# A nanobody against the strands and acidic edge of a DUF402 protein

A phenylalanine on one of the target's strands was the landmark of this site, offering an aromatic surface to a binder that also had to satisfy a cluster of carboxylates. The target was a DUF402 domain-containing protein from Actinomycetes, and the binder was a nanobody.

Target sequence: MESGAAIRVEMTKWGDRPHWEYDGVYLGSDEHGEWLGFPVGTHYRRPGLDFVATFDGVTLVPAGGAAHLAAFNDERAKAAVYVDMTTPAAWEGHVLRSVDLDLDVVKLQDGTVYLDDEDEFAEHRVAYGYPDDVVAMAEASAASVLAAVTQGAAPYDGSAERWLGELALRRR

Starting nanobody: QVQLVESGGGLVQAGGSLRLSCAASGSISFKAVRGWYRQAPGKQRELVAAIIGQVILKYADSVKGRFTLSRDNAKNTVYLQMNSLKPEDTAVYYCNVESYRDYWGQGTQVTVSS

This is the structural model for those sequences.
Amino acid sequence: MESGAAIRVEMTKWGDRPHWEYDGVYLGSDEHGEWLGFPVGTHYRRPGLDFVATFDGVTLVPAGGAAHLAAFNDERAKAAVYVDMTTPAAWEGHVLRSVDLDLDVVKLQDGTVYLDDEDEFAEHRVAYGYPDDVVAMAEASAASVLAAVTQGAAPYDGSAERWLGELALRRR
Amino acid sequence: QVQLVESGGGLVQAGGSLRLSCAASGSISFKAVRGWYRQAPGKQRELVAAIIGQVILKYADSVKGRFTLSRDNAKNTVYLQMNSLKPEDTAVYYCNVESYRDYWGQGTQVTVSS
């Protein structure tokens, strides 16, 4: 996929339940995976809620089919890093699809890092009937990501700065 | 489990001001949407103001420039500052937290007399 190509993200909850949909731009790839851009003005939509972003963000689609999507936001966002635990994402043309598995790792602008929405995960694994292997995958990914973000291990070591810079230049 | 308590409603003359408070008990998700809805007699409940992703403010057009949504994270409280009040602002105001579940307060009456 070429740099600057329009893309769409279509997230669901388990069982093909609609979740977030939004449009962005393909920025490129590196050893960490593929990088997508979502500038100020991006219109996020899900059943019952829509809003327009007031900050720039880039999302890493990890290489190797990892079970998360990692967003890195500029200083205008409350969360500097926001990592969703998901099924491995897949491209269908210019549409990226993945299932949100509730658990999130959050890094605030002040450096605070925590795991969020464990209660949502606990409820949904029963209500939506997550298979045991999906539960294990989400929990393992959350633990791994939490450790990596806390320690500042790659790609949480500043690797996103190049891509945020490229997004800012395109927005001008 | 989240419980919401509104306060600050009452009777006020047109042109006046009120500040509504919504204190939450329990832990609220980072991604939760917090805000205020209102319902006048015989009308549908409508969004007044919300904060999304803890930074993005959304206001109904009818209140833009007059109402300000803010928060105090230490007190787990969201405020609605209502200025330049008009009789058409008369309604029951409901605090709301939307995450994977919707939580609602019991409502507080705001009455604006001419």

Every structure and every effect on binding described here came from computation, with no experiment behind it. Numbering runs sequentially along each chain, without an antibody scheme. Each variant was compared with its parent, the best design up to that point.

At the start, the nanobody's CDR2 lay against that landmark, target Phe51. In CDR1, Phe30 occupied a largely hydrophobic patch, and Lys31 formed salt bridges with target Asp104, Asp117 and Glu120. CDR3 reached an acidic helix.

## CDR2 and the Phe51 strand

The first variant changed binder Ile52 to Phe and Gln54 to Trp. The isoleucine had rested on target Leu49 and Phe51, the glutamine on target Lys78. In the model, this variant behaved as a badly compromised binder. Both rings kept those partners, but the pose shifted, and binder Val55 and Ile56 lost their hold on the target. The added bulk may have displaced the rest of the loop in this background.

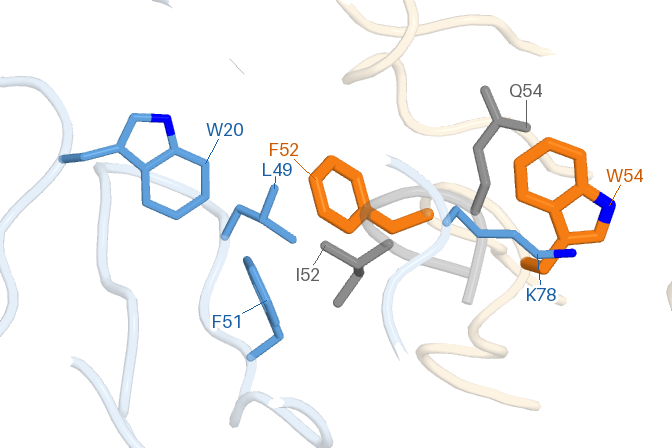
Ile52 to Phe and Gln54 to Trp by target Trp20, Leu49, Phe51 and Lys78, with old side chains gray, new ones orange and target residues blue. Here and below, any dashes link polar atoms that lie close in one sampled model; the discussion ignores those that don't recur across predictions.

Next came binder Val33 to Ile and Ile56 to Met, at positions touching target Leu49 and Phe51, respectively. Predicted affinity fell steeply relative to the parent. The variant could not be placed reliably, leaving no contacts to explain why such mild swaps fared so poorly.

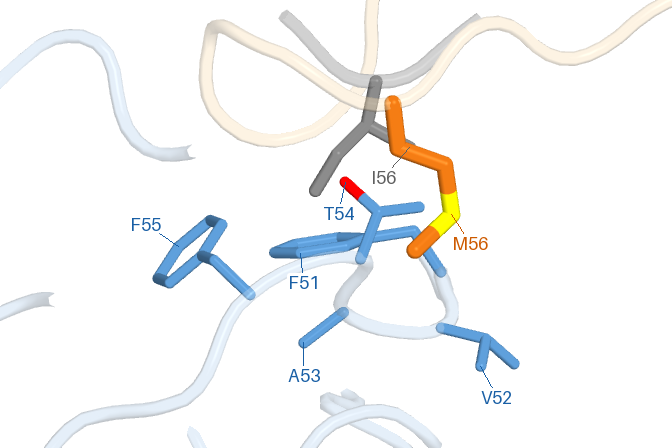
Ile56 to Met, laid onto the earlier pose, beside target Phe51 through Phe55.

Binder Ile56 to Val was combined with Lys58 to Ser and Glu98 to Asp. Ile56 had leaned on target Phe51, Lys58 had bound both the side chain and backbone of target Asp50, and Glu98 had paired with target Arg46. With these swaps, computed binding went down sharply, and no trustworthy pose emerged. Every side chain had been shortened, so lost reach was a plausible cause.

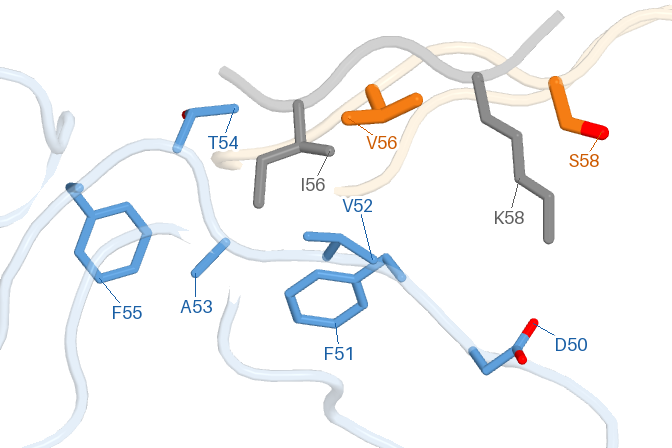
Ile56 to Val and Lys58 to Ser beside target Asp50 through Phe55.

Binder Ser29 to Lys and Ile56 to Gln replaced a hydrogen bond donor to target Asp117 and a nonpolar neighbor of target Phe51. The pair weakened predicted binding. The nanobody sat differently, and neither new residue found a lasting partner. An amide probably suited the aromatic surface poorly, though the loss of the serine could have mattered as much.

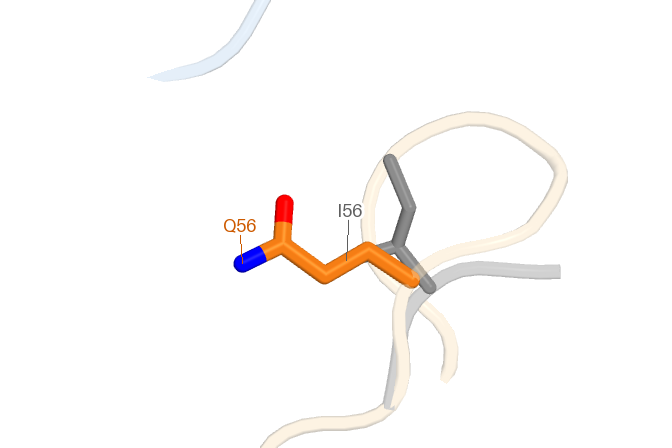
Ile56 to Gln, with the old binder laid onto the new pose and no target residue near enough to draw.

Another variant took binder Ile56 to Met, Leu57 to Lys and Lys58 to Asn. Ile56 and Lys58 had engaged target Phe51 and Asp50, while Leu57 had no consistent partner. It was predicted to bind more avidly than the parent, and it became the new parent.

Met56 spread across target Phe51, Ala53 and Phe55. Asn58 gave up the salt bridge but kept the backbone hydrogen bond and settled against Phe51, which Lys57 only grazed. Elsewhere, binder Val33 reached Phe51, and Lys31 gained target Asp100 and the backbone of Asp102. A flexible methionine and a compact amide may have seated the loop better together, since Met56 had not sufficed in its earlier pairing.

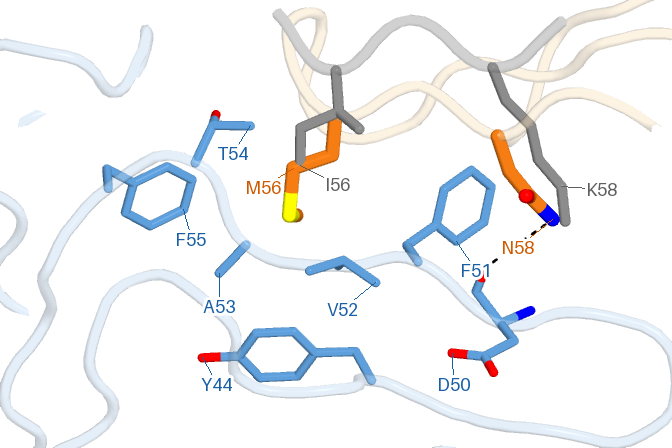
Ile56 to Met and Lys58 to Asn near target Tyr44, Asp50, Phe51, Ala53 and Phe55.

## Around Leu49, Phe51 and Lys78

Binder Val33 to Phe, Asn58 to Phe and Arg101 to Gln came together. Val33 had touched target Leu49 and Phe51, Asn58 had held the Asp50 backbone, and Arg101 had paired with target Glu123. Of the two designs, the parent was by far the better predicted binder. The variant had no dependable placement. Crowding around Phe51 and the removal of polar bonds were both possible causes.

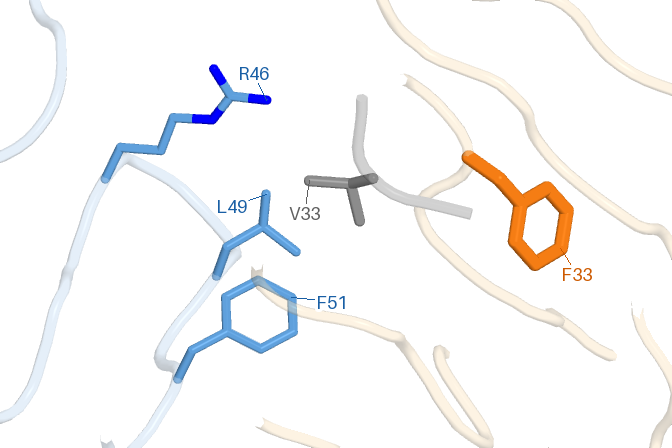
Val33 to Phe, laid onto the earlier pose, near target Arg46, Leu49 and Phe51.

The next swaps were binder Val33 to Glu, Ile51 to Leu and Gln54 to Phe. Val33 had lain against target Leu49 and Phe51, Ile51 had just brushed Phe51, and Gln54 had met target Lys78. This variant behaved computationally as a much poorer binder, with no credible pose. I would suspect the carboxylate, since burying a charge against nonpolar side chains is costly, but it was not tested alone.

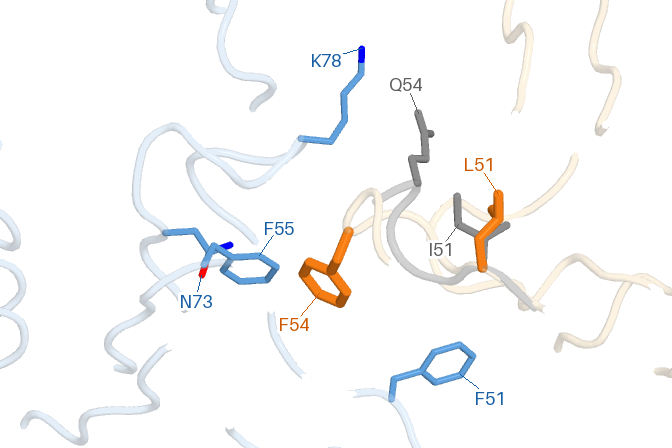
Gln54 to Phe and Ile51 to Leu, laid onto the earlier pose, near target Phe51, Phe55, Asn73 and Lys78.

Binder Val33 to Ile was then joined with Ile52 to Phe and Gln54 to Trp. In this parent, Val33 touched target Leu49 and Phe51, Ile52 touched Trp20 and Phe51, and Gln54 touched Lys78. Predicted affinity stayed about level, and the parent was kept. Ile33 traded Leu49 for target Trp20 and Arg46, the rings retained their predecessors' partners, and binder Met56 reached target Tyr44. The aromatic pair was now tolerated, so its effect apparently depended on the surrounding residues.

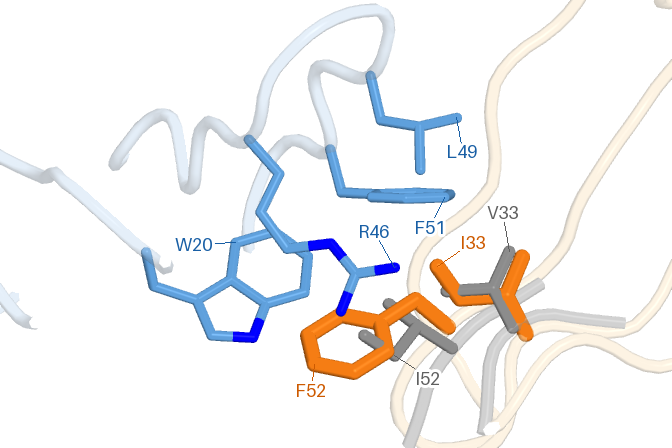
Val33 to Ile and Ile52 to Phe by target Trp20, Arg46, Leu49 and Phe51.

## The Tyr82 patch and the acidic edge

Binder Phe30 to Asn was paired with Arg101 to Lys. The ring had nestled among target Lys78, Ala79, Tyr82 and Val106, and the arginine had bridged to target Glu123. Modelled binding went down a long way. Asn30 kept the backbone hydrogen bond to target Asp116 and added one to Lys78, but the hydrophobic contacts vanished, and Lys101 had no stable partner. A new hydrogen bond was probably poor compensation for losing both a ring and a salt bridge.

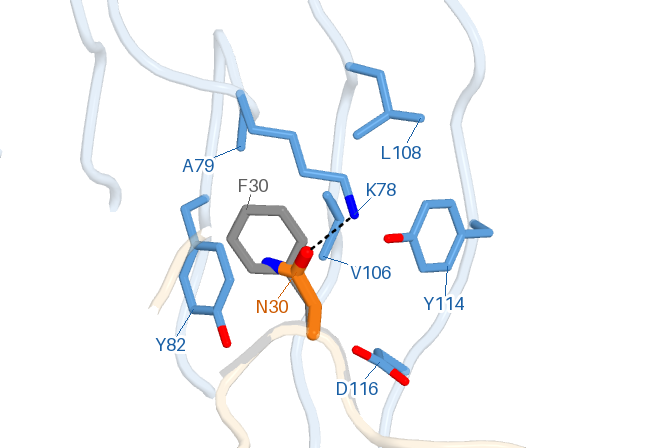
Phe30 to Asn among target Lys78, Ala79, Tyr82, Val106, Leu108 and Asp116.

Binder Ser29 to Ala and Tyr100 to Phe each removed a hydroxyl. Ser29 had hydrogen-bonded to target Asp117, and Tyr100 to Asp119 while lying along Glu120 and Glu123. The swaps greatly weakened predicted binding, and the pose became uncertain. At least one of these donors probably mattered to the acidic edge, although the pair could not show which.

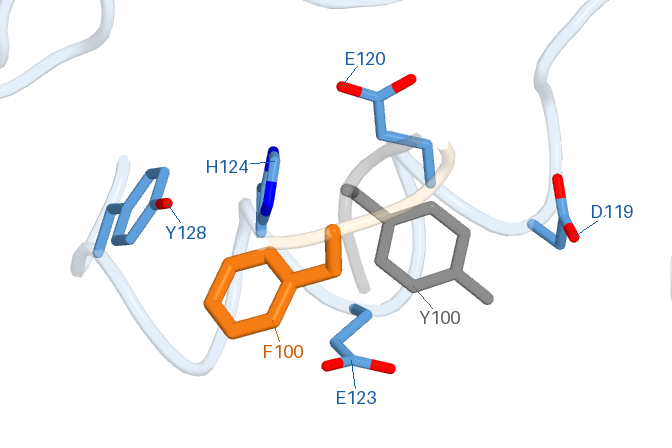
Tyr100 to Phe, laid onto the earlier pose, beside target Asp119, Glu120, Glu123 and His124.

## The aromatic face from Trp20 to Phe55

Binder Ser29 to Lys returned with Gly53 to Trp and Val55 to Ser. Ser29 had bonded to target Asp117, Gly53 had skimmed Lys78, and Val55 had rested on Phe55. The variant was expected to bind far less avidly than the parent. In a different pose, Trp53 lay among target Trp20, Tyr22, Tyr44 and Phe51, Ser55 hydrogen-bonded to Tyr82, and Lys29 merely brushed the helix. The indole's contacts seemingly could not make up for leaving the original arrangement.

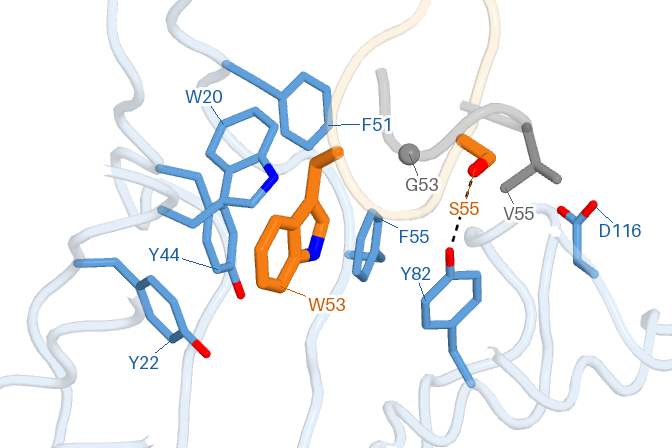
Gly53 to Trp and Val55 to Ser, with the old binder laid onto the new pose, near target Trp20, Tyr22, Tyr44, Phe51 and Tyr82.

Binder Val33 to Ile was next tried with Met56 to Ile. The valine had contacted target Leu49 and Phe51, and the methionine had spanned Phe51, Ala53 and Phe55. Between parent and variant, the prediction strongly favored the parent, and the variant's position was unresolved. Because Ile33 had been tolerated in another combination on this parent, the shorter, branched residue at 56 was the likelier cause.

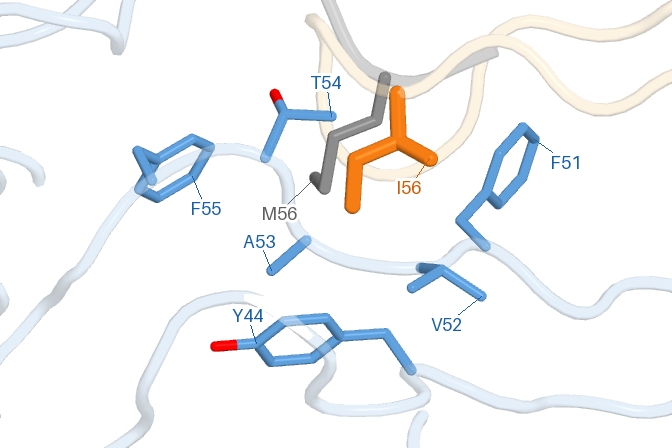
Met56 to Ile, laid onto the earlier pose, near target Tyr44, Phe51, Ala53 and Phe55.

Binder Val33 to Ile and Gln54 to Trp were then combined with Gly53 to Phe. Val33 had touched target Leu49 and Phe51, while Gln54 and, faintly, Gly53 had met Lys78. The variant behaved as an improved binder in the model and took over as parent.

Phe53 reached target Tyr82, Ile33 lay against Trp20 and Phe51, and Trp54 stayed on Lys78. Binder Met56 gained target Tyr44, though Lys31 lost its bridge to Asp100. The earlier variant with Ile33 and Trp54, which carried Phe52 instead, had only matched the same parent. That pointed toward Phe53 filling space the glycine had left empty.

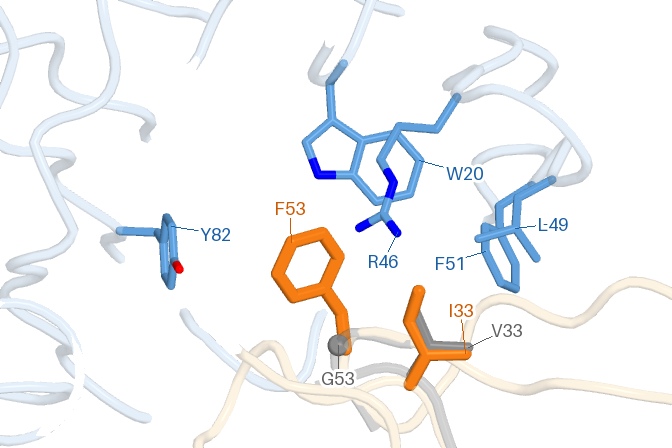
Val33 to Ile and Gly53 to Phe near target Trp20, Arg46, Leu49, Phe51 and Tyr82.

Binder Ile52 to Phe and Val55 to Asp altered residues that had lain against target Trp20 and Phe51, and against target Phe55, respectively. Computed affinity rose, and both swaps were carried forward. Phe52 kept the same aromatic partners, while Asp55 only lightly met target Thr54 and Arg76. Binder Phe53 now also reached target Phe55 and Ala79. Replacing the valine may have let that ring settle further in, but the two swaps were not separated.

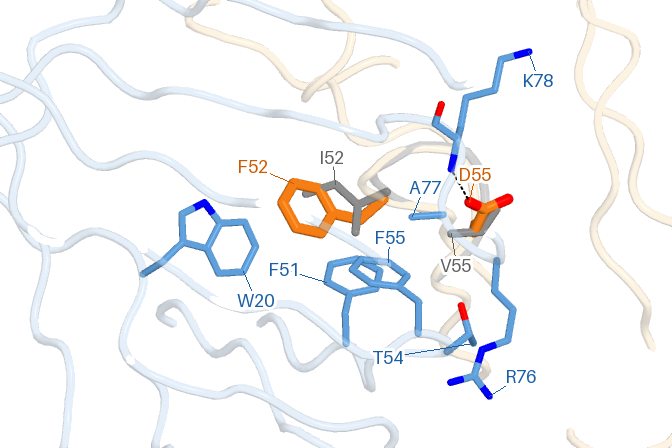
Val55 to Asp and Ile52 to Phe near target Trp20, Phe51, Thr54, Phe55 and Arg76.

## The acidic helix and Asp117

Binder Tyr100 to Thr and Arg101 to His changed the residues facing the helix, where the tyrosine had bonded to target Asp119 and the arginine to Glu123. Predicted binding stayed roughly put, so the parent remained. Thr100 lost Asp119 but still touched Glu120 and Glu123, and His101 lay against Glu123 with a hydrogen bond. The helix seemed to accept other polar partners, which suggested that Ser29 had been the greater loss when both hydroxyls were removed.

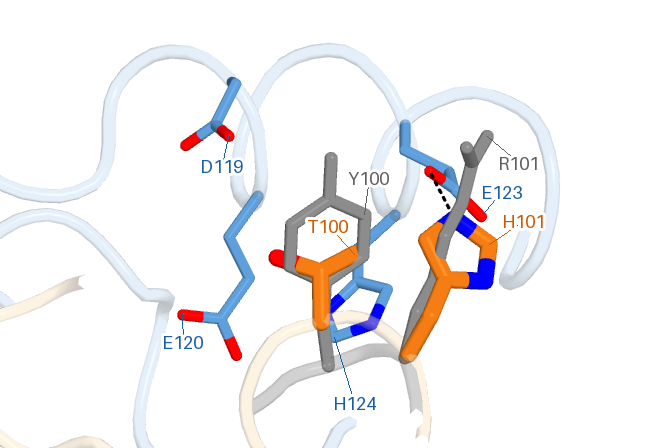
Tyr100 to Thr and Arg101 to His beside target Asp119, Glu120, Glu123 and His124.

Binder Ser29 to Arg came with Ile51 to Phe and Phe52 to Thr. Ser29 had bonded to target Asp117, Ile51 had grazed target Phe51, and Phe52 had covered both that ring and Trp20. The swaps severely weakened predicted binding, and no convincing pose was found. Arginine may have been too long for the serine's place, or threonine too small for the aromatic face.

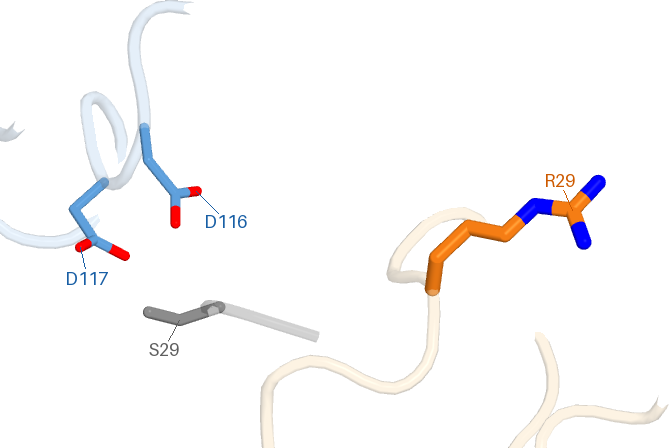
Ser29 to Arg, laid onto the earlier pose, beside target Asp116 and Asp117.

## What this target wants

The best design was the one completed by Ile52 to Phe and Val55 to Asp. It was predicted to bind far better than the start, with a confidently modelled interface, and carried Ile33, Phe52, Phe53, Trp54, Asp55, Met56, Lys57 and Asn58.

Final nanobody: QVQLVESGGGLVQAGGSLRLSCAASGSISFKAIRGWYRQAPGKQRELVAAIFFWDMKNYADSVKGRFTLSRDNAKNTVYLQMNSLKPEDTAVYYCNVESYRDYWGQGTQVTVSS

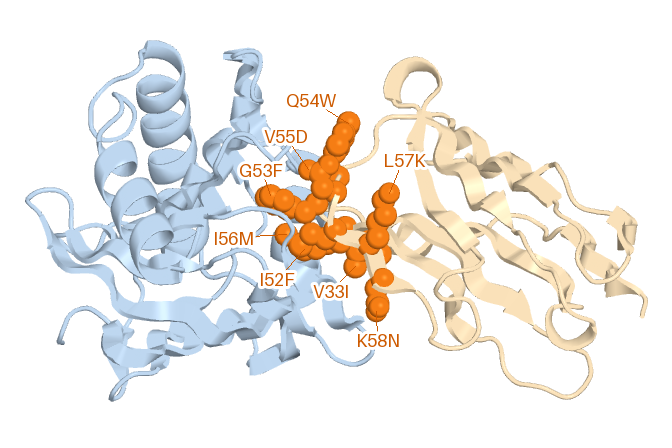
The whole final complex, with the target pale blue, the binder pale orange and side chains that differ from the start as orange spheres.

The predictions favored broad nonpolar coverage of target Phe51 and its neighbors. That meant an aliphatic residue at binder position 33 and a ring at 52 against target Trp20 and Phe51, with a flexible Met56 along the strand and Asn58 bonding to its backbone. Binder Phe30 and Phe53 covered the patch around target Tyr82, and Trp54 lay on target Lys78. These choices depended on one another, as several also appeared in variants that fared poorly.

On the polar side, the favored designs kept a small donor, Ser29, for target Asp117, and Lys31 among the carboxylates, although that lysine was never varied. Binder Glu98 stayed paired with target Arg46, while positions 100 and 101 accepted more than one polar combination.

The predictions argued against replacing Ser29, making 30 polar, putting a charge or ring at 33, or shortening Met56. Each warning came from combined swaps, so none convicted a single residue.